# Mutating a nanobody against a MurR/RpiR family regulator

The target is a MurR/RpiR family transcriptional regulator from the Streptomyces violaceusniger group.

Target sequence: MAEVGQQRRAVHVEAQQHGAAGAARPPGSLDRPGRGRIHETRRSLRADAFAAAVERLLPAEEVMIFGAGPSGIIAEYLALRLNRLGLKARHTADMGFRLPDALVPLSADDVVAIFAPARLFKEIEVIIDHAEEVGAPVVLITDALGPALGDRVAVTLLATLSASGATRETLGSLAVVDALALAVASQLGERALETSELLARLRGHFLPPNSPHYGRDE

Starting nanobody, numbered sequentially along the chain: QVQLVESGGGSVQAGGSLRLSCAASGTMVFKYNFGWFRQAPGKEREGVAALLSVTGRAYYADSVKGRFTVSLDNAKNTVYLQMNSLKPEDTALYYCAAKRARGDDDENLDDADYWGQGTQVTVSA

A model of the two together, with the target as the first chain:
């Protein structure tokens, strides 16, 4: 009922594959070892997925971020946030015959992020197919597409809405962007500060020479 | 073009300590997981310690657990191996290795992409 879909800003984990090998089976176990299907356990739906997403993003050579329509604006925002932290990121909202141009440079050292609240565009399938072919992990940020796509991506993050219809779906995605950016900044530590200082110096080119808020002693 | 340069090796009496350094250049250390390996004369190379740079998790061979500590200094782009309570059996050429991090990594760095030239550690009885 309502608790099943809990509308928190929680991040959910859905690791693709990892059939547990493991320990001897205790008597009376509720689990069925040897099943290769994804499980909907509560334990796997929160901090683990969020941590896994950050762990994929940090070592990436470049993060390619896709979103259609309003999600394209969210993709652009995540790219900006990651770039300000010193990670290479780019976004695309390209559809149809322009999408392949964004995919050609993708390699195994890259990571793909996809903002897809509920609709499964053909472009999303094409991106995932190509990412699988080249070996680039995919981080999917979605409200509804976990069941359809979760087995094909490295990480699924839930971008839930608190109460409402389509006009609020970007709020959940925005909250995920902010959370990801904060977590990446925390892991980068001094490196994020170095990029922030570089950004301040570059911005200085567009300010009057006497600005008290810029330059080396501010 | 990642390059790894080890230093800090030398001779020490049993029970002593040494700190090895592995200076990395040509990359950012968080893009790689690092390992320390050693090879004693007439023996095969073995893993000693691994550091998953993104998570900060460290792993150790049973023979060194509790005596050795691996760590990372991001500002100096350097990985360290602190070796305490050294034994004659620890005598070996010690190598630093780096394997590209991918986020689902484990401690196995035998197939690392880059290797240093090694630094000798000699522990006398």
């Amino acid at each position: 009922m309502a608790e099943v879909g809990q509308q928190r800003r929680a991040v959910h984990v859905e690791a693709q594959q990892h059939g547990a090998a493991g320990a001897a089976r205790p008597p009376g176990s509720l689990d069925r070892p040897g099943r290769g299907r994804i499980h909907e356990t509560r334990r796997s739906l929160r901090a683990d997925a969020f941590a896994a997403a950050v762990e994929r993003l940090l070592p990436a050579e470049e993060v390619m971020i896709f979103g259609a329509g309003p999600s394209g604006i969210i993709a652009e925002y995540l790219a900006l946030r990651l770039n300000r932290l010193g990670l290479k990121a780019r976004h695309t909202a390209d559809m149809g015959f322009r999408l392949p141009d964004a995919l050609v440079p993708l390699s195994a050292d890259d990571v793909v992020a996809i903002f897809a609240p509920a609709r499964l565009f053909k472009e999303i399938e094409v991106i995932i197919d190509h990412a699988e072919e080249v070996g680039a992990p995919v981080v999917l940020i979605t409200d509804a597409l976990g069941p359809a796509l979760g087995d094909r991506v490295a990480v699924t993050l839930l971008a839930t809405l608190s109460a409402s219809g389509a006009t609020r779906e970007t709020l959940g995605s925005l909250a995920v962007v902010d959370a990801l950016a904060l977590a990446v900044a925390s892991q980068l530590g001094e490196r994020a500060l170095e990029t922030s200082e570089l950004l301040a110096r570059l911005r200085g080119h567009f300010l009057p020479p006497n600005s008290p808020h810029y330059g080396r002693d501010e | 073009q990642v390059q790894l340069v080890e230093s800090g090796g030398g001779s020490v009496q049993a029970g002593g300590s040494l700190r090895l350094s592995c200076a990395a250049s040509g990359t950012m250390v968080f893009k790689y997981n690092f390992g320390w390996f050693r090879q004693a004369p007439g023996k095969e190379r073995e893993g000693v310690a691994a550091l998953l740079s993104v998570t900060g998790r460290a792993y150790y061979a049973d023979s060194v657990k509790g005596r050795f500590t691996v760590s990372l200094d991001n500002a100096k782009n350097t990985v360290y191996l602190q070796m305490n309570s050294l034994k004659p059996e620890d005598t070996a050429l010690y190598y630093c290795a780096a394997k590209r991090a991918r986020g689902d990594d484990d401690e196995n760095l035998d197939d690392a992409d880059y290797w240093g030239q090694g630094t000798q550690v000699t522990v006398s009885a």

All structures and outcomes described here are predictions from a structural model, and none has been measured.

## 1. Met28Glu, Phe30Ile and Asp105Arg

How would the nanobody mutations Met28Glu, Phe30Ile and Asp105Arg change the interaction with the target? They are predicted to strengthen it.

In the binder's CDR1 loop, Met28 rests against target Arg191, whereas Glu28 forms a salt bridge with it. Ile30 keeps Phe30's contact with target Leu58 but loses Leu188. In CDR3, Asp105 has no steady partner, while Arg105 pairs with target Glu55. The nanobody shifts, and its Asp104 loses its packing and salt bridge with target Arg56.

The new charge pairs plausibly outweigh the losses, though no single mutation can be credited. All three are carried forward.

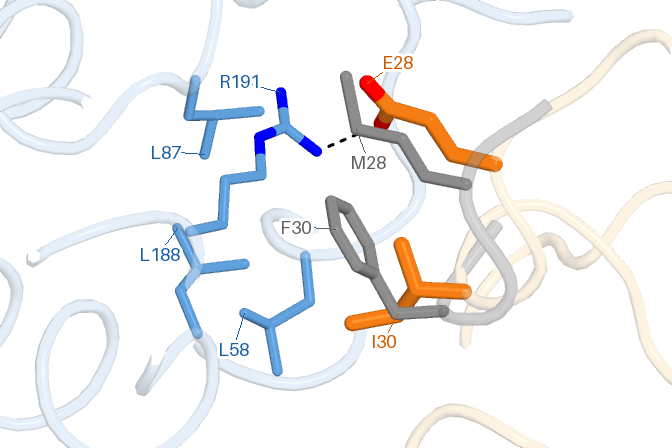
Phe30Ile and Met28Glu near target Leu58, Leu188 and Arg191, with old side chains gray, new ones orange and target residues blue. Each close-up shows one of several predicted models, with close polar atoms joined by dashes; the text goes by what most predictions agree on, which may be fewer bonds.

## 2. Val54Asn and Arg100Ile

Do Val54Asn and Arg100Ile raise predicted binding? They don't; they lower it sharply.

In the best design so far, Val54 in CDR2 sits against target Glu55, Leu58 and Pro59. Arg100 in CDR3 forms salt bridges with target Glu61 and Asp109 and a hydrogen bond to the Pro59 backbone. The mutant cannot be placed reliably on the target. Either change could be responsible, since asparagine makes a greasy contact polar and isoleucine cannot make arginine's polar bonds.

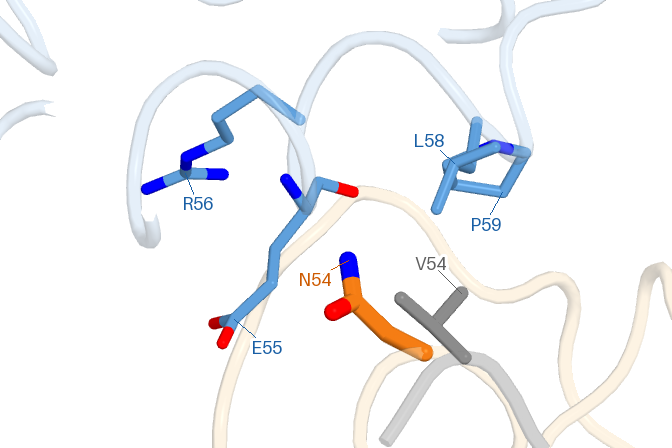
Val54Asn, overlaid on the earlier pose, with target Glu55, Leu58 and Pro59.

## 3. Gly103Val

Is the Gly103Val mutant a stronger binder than the best design so far, or a weaker one? A far weaker one, by prediction.

Gly103 in CDR3 only grazes target Glu55, Arg56 and Pro59, yet with valine no convincing complex emerges. A branched side chain may crowd this spot, or the loop may need glycine's backbone freedom.

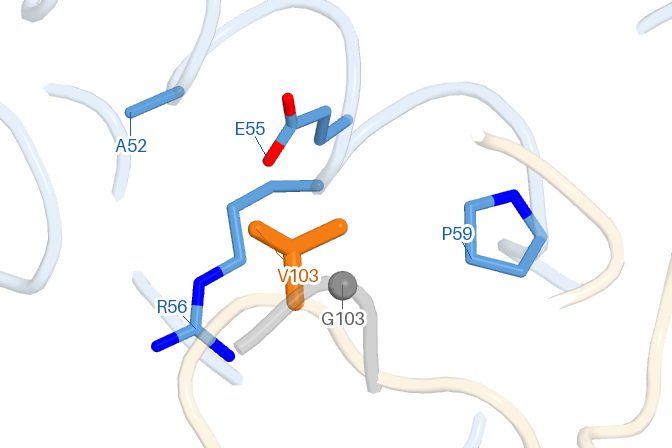
Gly103Val, overlaid on the earlier pose, with target Glu55, Arg56 and Pro59.

## 4. Glu28Ser, Gly103Asn and Asp104Asn

What would Glu28Ser, Gly103Asn and Asp104Asn do to the interaction? They are expected to weaken it greatly.

Serine removes the charge that pairs Glu28 with target Arg191, while Asp104 has just a glancing contact with target Arg56 to lose. The mutant's placement is uncertain and the causes cannot be separated, but this second setback on replacing Gly103 fits a need for glycine there.

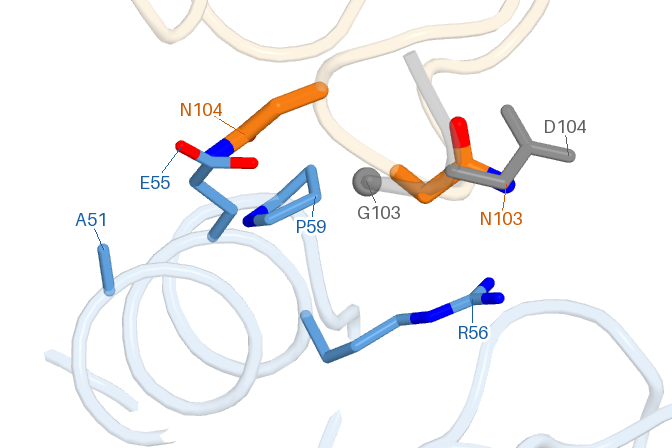
Gly103Asn and Asp104Asn on the earlier pose, beside target Glu55, Arg56 and Pro59.

## 5. Lys31Pro, Arg102Leu and Arg105Lys

Does combining Lys31Pro, Arg102Leu and Arg105Lys raise binding? No, predicted binding falls steeply.

Lys31 in CDR1 lies against target Pro59 and pairs with Glu61. Arg102 in CDR3 pairs with target Asp109, touches Ala108 and hydrogen-bonds through its backbone to Arg56. Lysine preserves the charge at 105, but the other mutations remove positive charges facing target acids, which may be why the model finds no dependable fit.

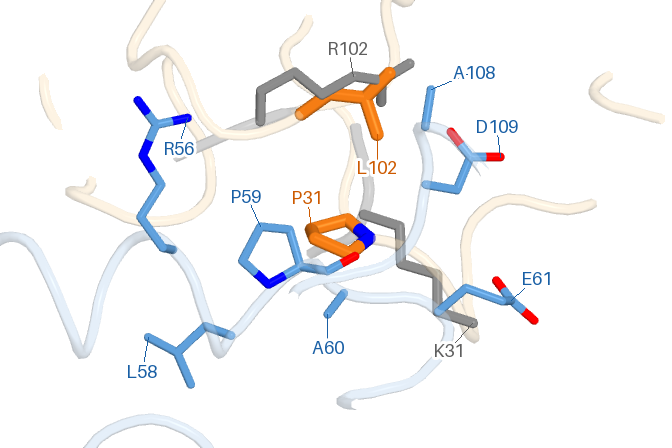
Lys31Pro and Arg102Leu on the earlier pose, with target Pro59, Glu61, Ala108 and Asp109.

## 6. Glu28Arg and Thr55Asp

How would Glu28Arg and Thr55Asp change the interaction? In the model, they weaken it severely.

Glu28 pairs with target Arg191, and Thr55 in CDR2 leans on target Glu55. Each mutation would bring like charges together, so repulsion is a reasonable explanation, although the mutant yields no trustworthy structure to check it against.

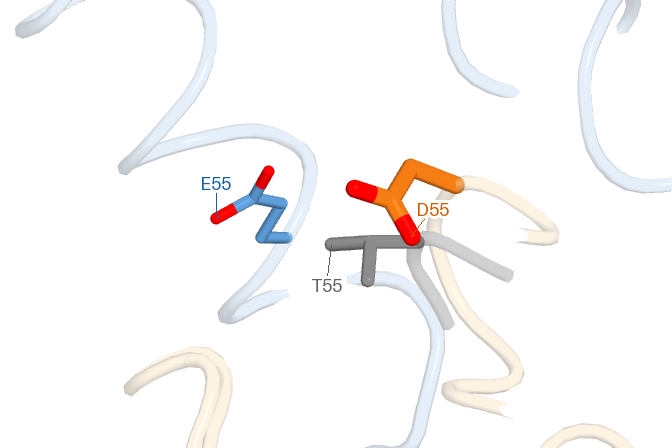
Thr55Asp beside target Glu55.

## 7. Ala101Pro

Does Ala101Pro make a stronger binder than the best design so far, or a weaker one? The prediction is a much weaker one.

Ala101 in CDR3 nestles against target Pro59, and the mutant has no well-defined binding position. Proline restricts the backbone and removes its amide hydrogen, which could misalign the binder's neighboring Arg100 and Arg102.

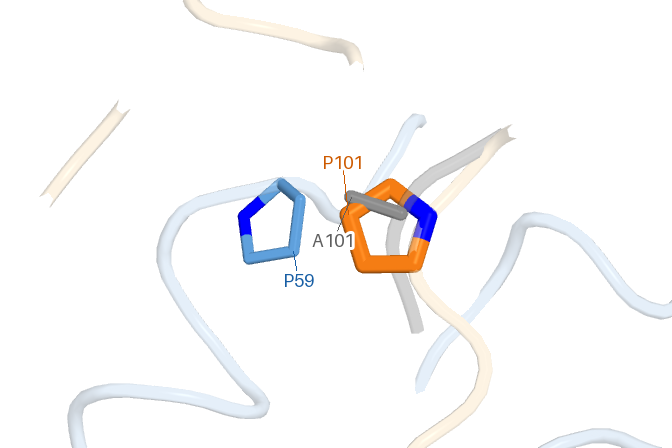
Ala101Pro, overlaid on the earlier pose, beside target Pro59.

## 8. Glu28Asp, Thr55Asn and Arg105Leu

Do Glu28Asp, Thr55Asn and Arg105Leu improve binding? They don't; computed binding is far worse.

Leucine cannot keep Arg105's salt bridge to target Glu55, and asparagine alters the side chain at 55 that rests on the same glutamate. Asp28 stays negative but has less reach toward target Arg191. Any of these could contribute, and the modelled complex is too uncertain to say which.

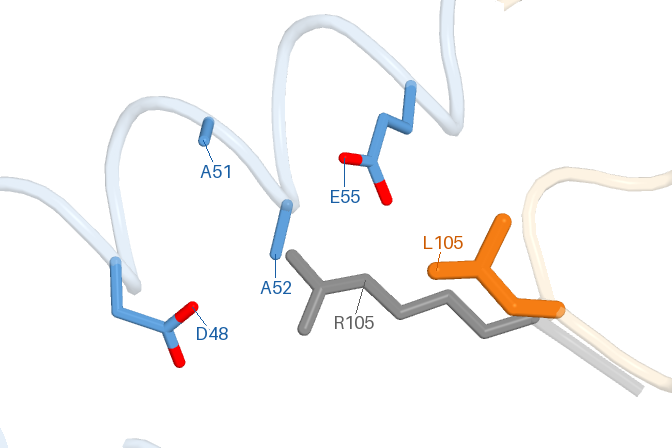
Arg105Leu on the earlier pose, with target Asp48, Ala51, Ala52 and Glu55.

## 9. Ile30Val, Val54Met and Arg100Leu

Which better describes the mutant with Ile30Val, Val54Met and Arg100Leu: stronger than the best design so far, or weaker? Much weaker, the model predicts.

Valine trims the side chain touching target Leu58, and methionine may be too long for Val54's place beside it. Leucine gives up Arg100's salt bridges to target Glu61 and Asp109. No clear binding mode remains. Both mutants lacking Arg100 fare badly, though neither isolates its role.

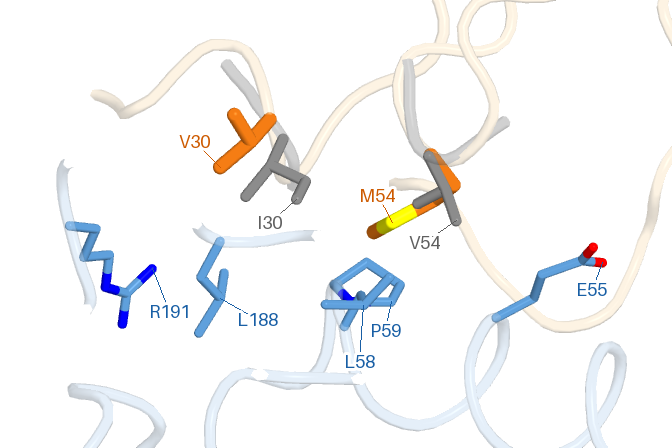
Ile30Val and Val54Met on the earlier pose, with target Glu55, Leu58, Pro59 and Leu188.

## 10. Val29Trp

How would Val29Trp affect the interaction? It is predicted to strengthen it.

Neither valine nor tryptophan at this CDR1 position touches the target consistently, so direct contacts don't explain the gain. The nanobody does shift, and the large ring might influence the loop carrying Glu28, Ile30 and Lys31. Trp29 joins the best design so far.

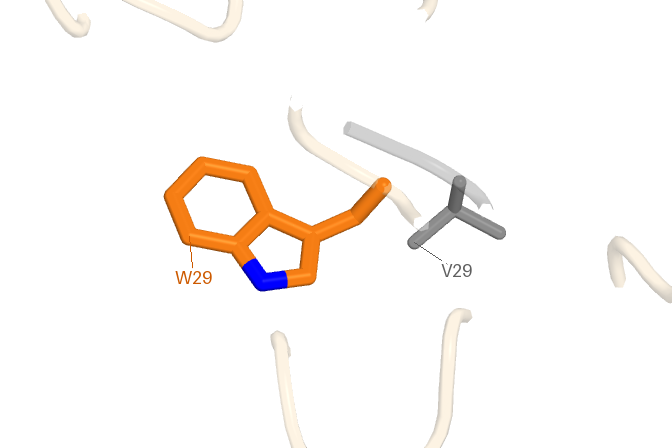
Val29Trp, with no target residue close enough to draw.

## 11. Tyr59His

Does Tyr59His raise binding? It doesn't; predicted binding is about flat.

This CDR2 position has no lasting target contact with either side chain, which fits the neutral result even though the binder moves. The design retains Tyr59.

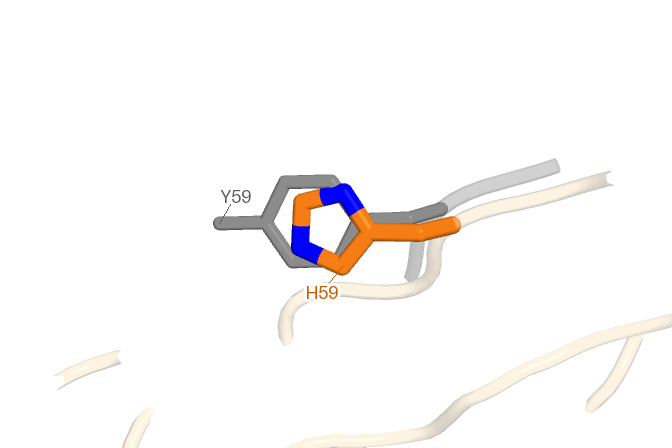
Tyr59His, with no target residue in drawing range.

## 12. Ala101Val and Arg102Leu

With Ala101Val and Arg102Leu, is the nanobody a stronger binder than the best design so far, or a weaker one? It is expected to be far weaker.

Valine adds bulk where Ala101 meets target Pro59. Leucine cannot reproduce Arg102's salt bridge to target Asp109 or its hydrogen bond to the Ala108 backbone. The model cannot settle on a complex. This echoes the earlier losses involving both positions, without showing which matters more.

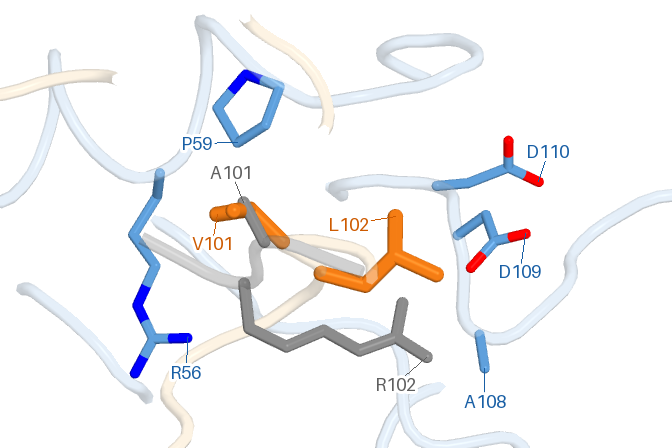
Ala101Val and Arg102Leu on the earlier pose, with target Arg56, Pro59, Ala108 and Asp109.

## 13. Val54Asn

How would Val54Asn alone change the interaction? It would weaken it greatly, according to the model.

Even with Arg100 intact, this mutation is enough to leave the nanobody without a reliable placement. Val54 fits against target Glu55, Leu58 and Pro59. Asparagine is similar in size, so the likely problem is burying a polar amide against a largely nonpolar patch.

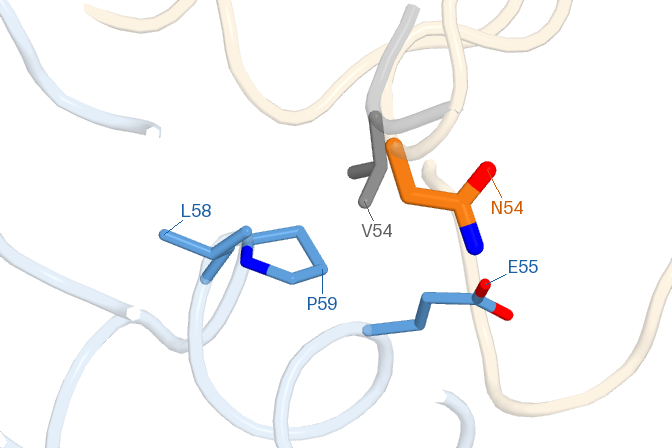
Val54Asn, overlaid on the earlier pose, beside target Glu55, Leu58 and Pro59.

## 14. Arg57His

Does Arg57His increase binding? No, modelled binding stays about the same.

Arg57 in CDR2 has no steady partner, whereas His57 touches target Val13 in a shifted complex. The added contact apparently brings little net benefit, and Arg57 stays.

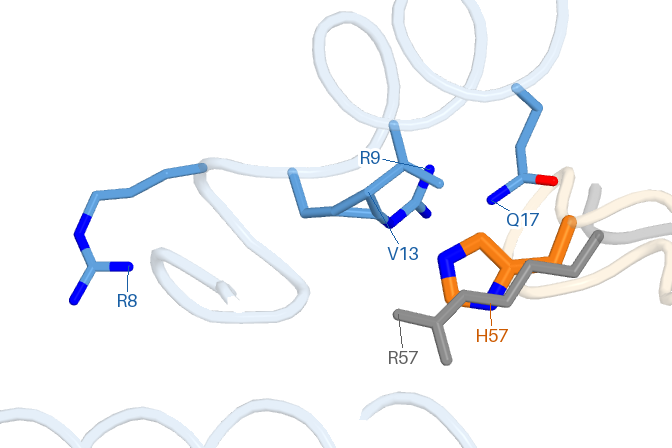
Arg57His with target Arg8, Arg9, Val13 and Gln17.

## 15. Tyr59His and Glu107Tyr

Do Tyr59His and Glu107Tyr give a stronger binder than the best design so far, or a weaker one? A stronger one, by prediction.

Tyr59His alone is neutral, which points to Glu107Tyr in CDR3, either by itself or together with His59. The binder shifts, but neither position holds a steady target contact before or after, so contacts leave the gain unexplained. Both mutations are kept.

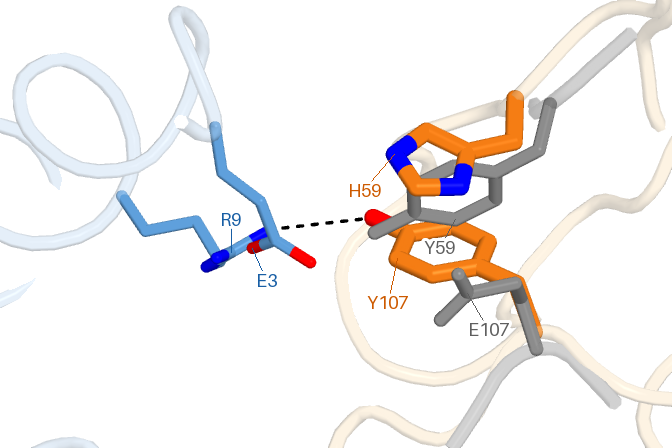
Tyr59His and Glu107Tyr with target Glu3 and Arg9.

## What this target wants from a binder

The best design overall carries Met28Glu, Val29Trp, Phe30Ile, Tyr59His, Asp105Arg and Glu107Tyr. It is predicted to bind far better than the starting nanobody, and its interface is modelled with confidence.

Final sequence: QVQLVESGGGSVQAGGSLRLSCAASGTEWIKYNFGWFRQAPGKEREGVAALLSVTGRAHYADSVKGRFTVSLDNAKNTVYLQMNSLKPEDTALYYCAAKRARGDRDYNLDDADYWGQGTQVTVSA

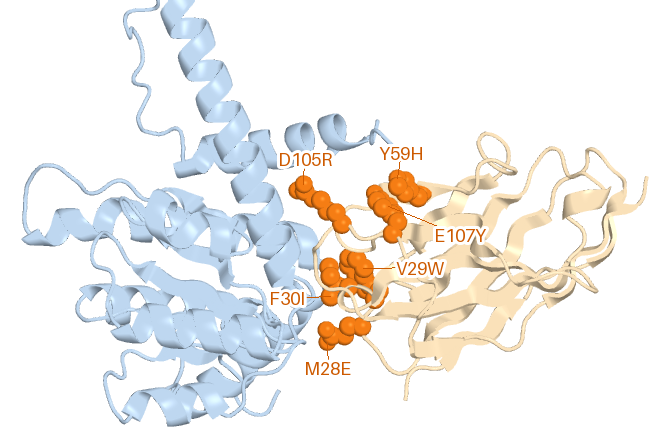
The final complex, with the target pale blue, the binder pale orange and side chains that differ from the start as orange spheres.

The predictions favor matched charges around a small nonpolar patch. On the binder, that means Glu28 facing target Arg191, Lys31 and Arg100 facing Glu61, Arg100 and Arg102 facing Asp109, and Arg105 facing Glu55. The target's Leu58 and Pro59 suit the binder's compact, nonpolar Ile30, Val54 and Ala101, with Thr55 alongside against target Glu55. Aromatic residues at binder positions 29 and 107 are also favored, for reasons that remain unclear.

The clearest things to avoid, each predicted to be damaging alone, are asparagine at 54, proline at 101 and valine in place of Gly103. The predictions also disfavor removing or reversing the paired charges, although that evidence comes entirely from mutants with several changes.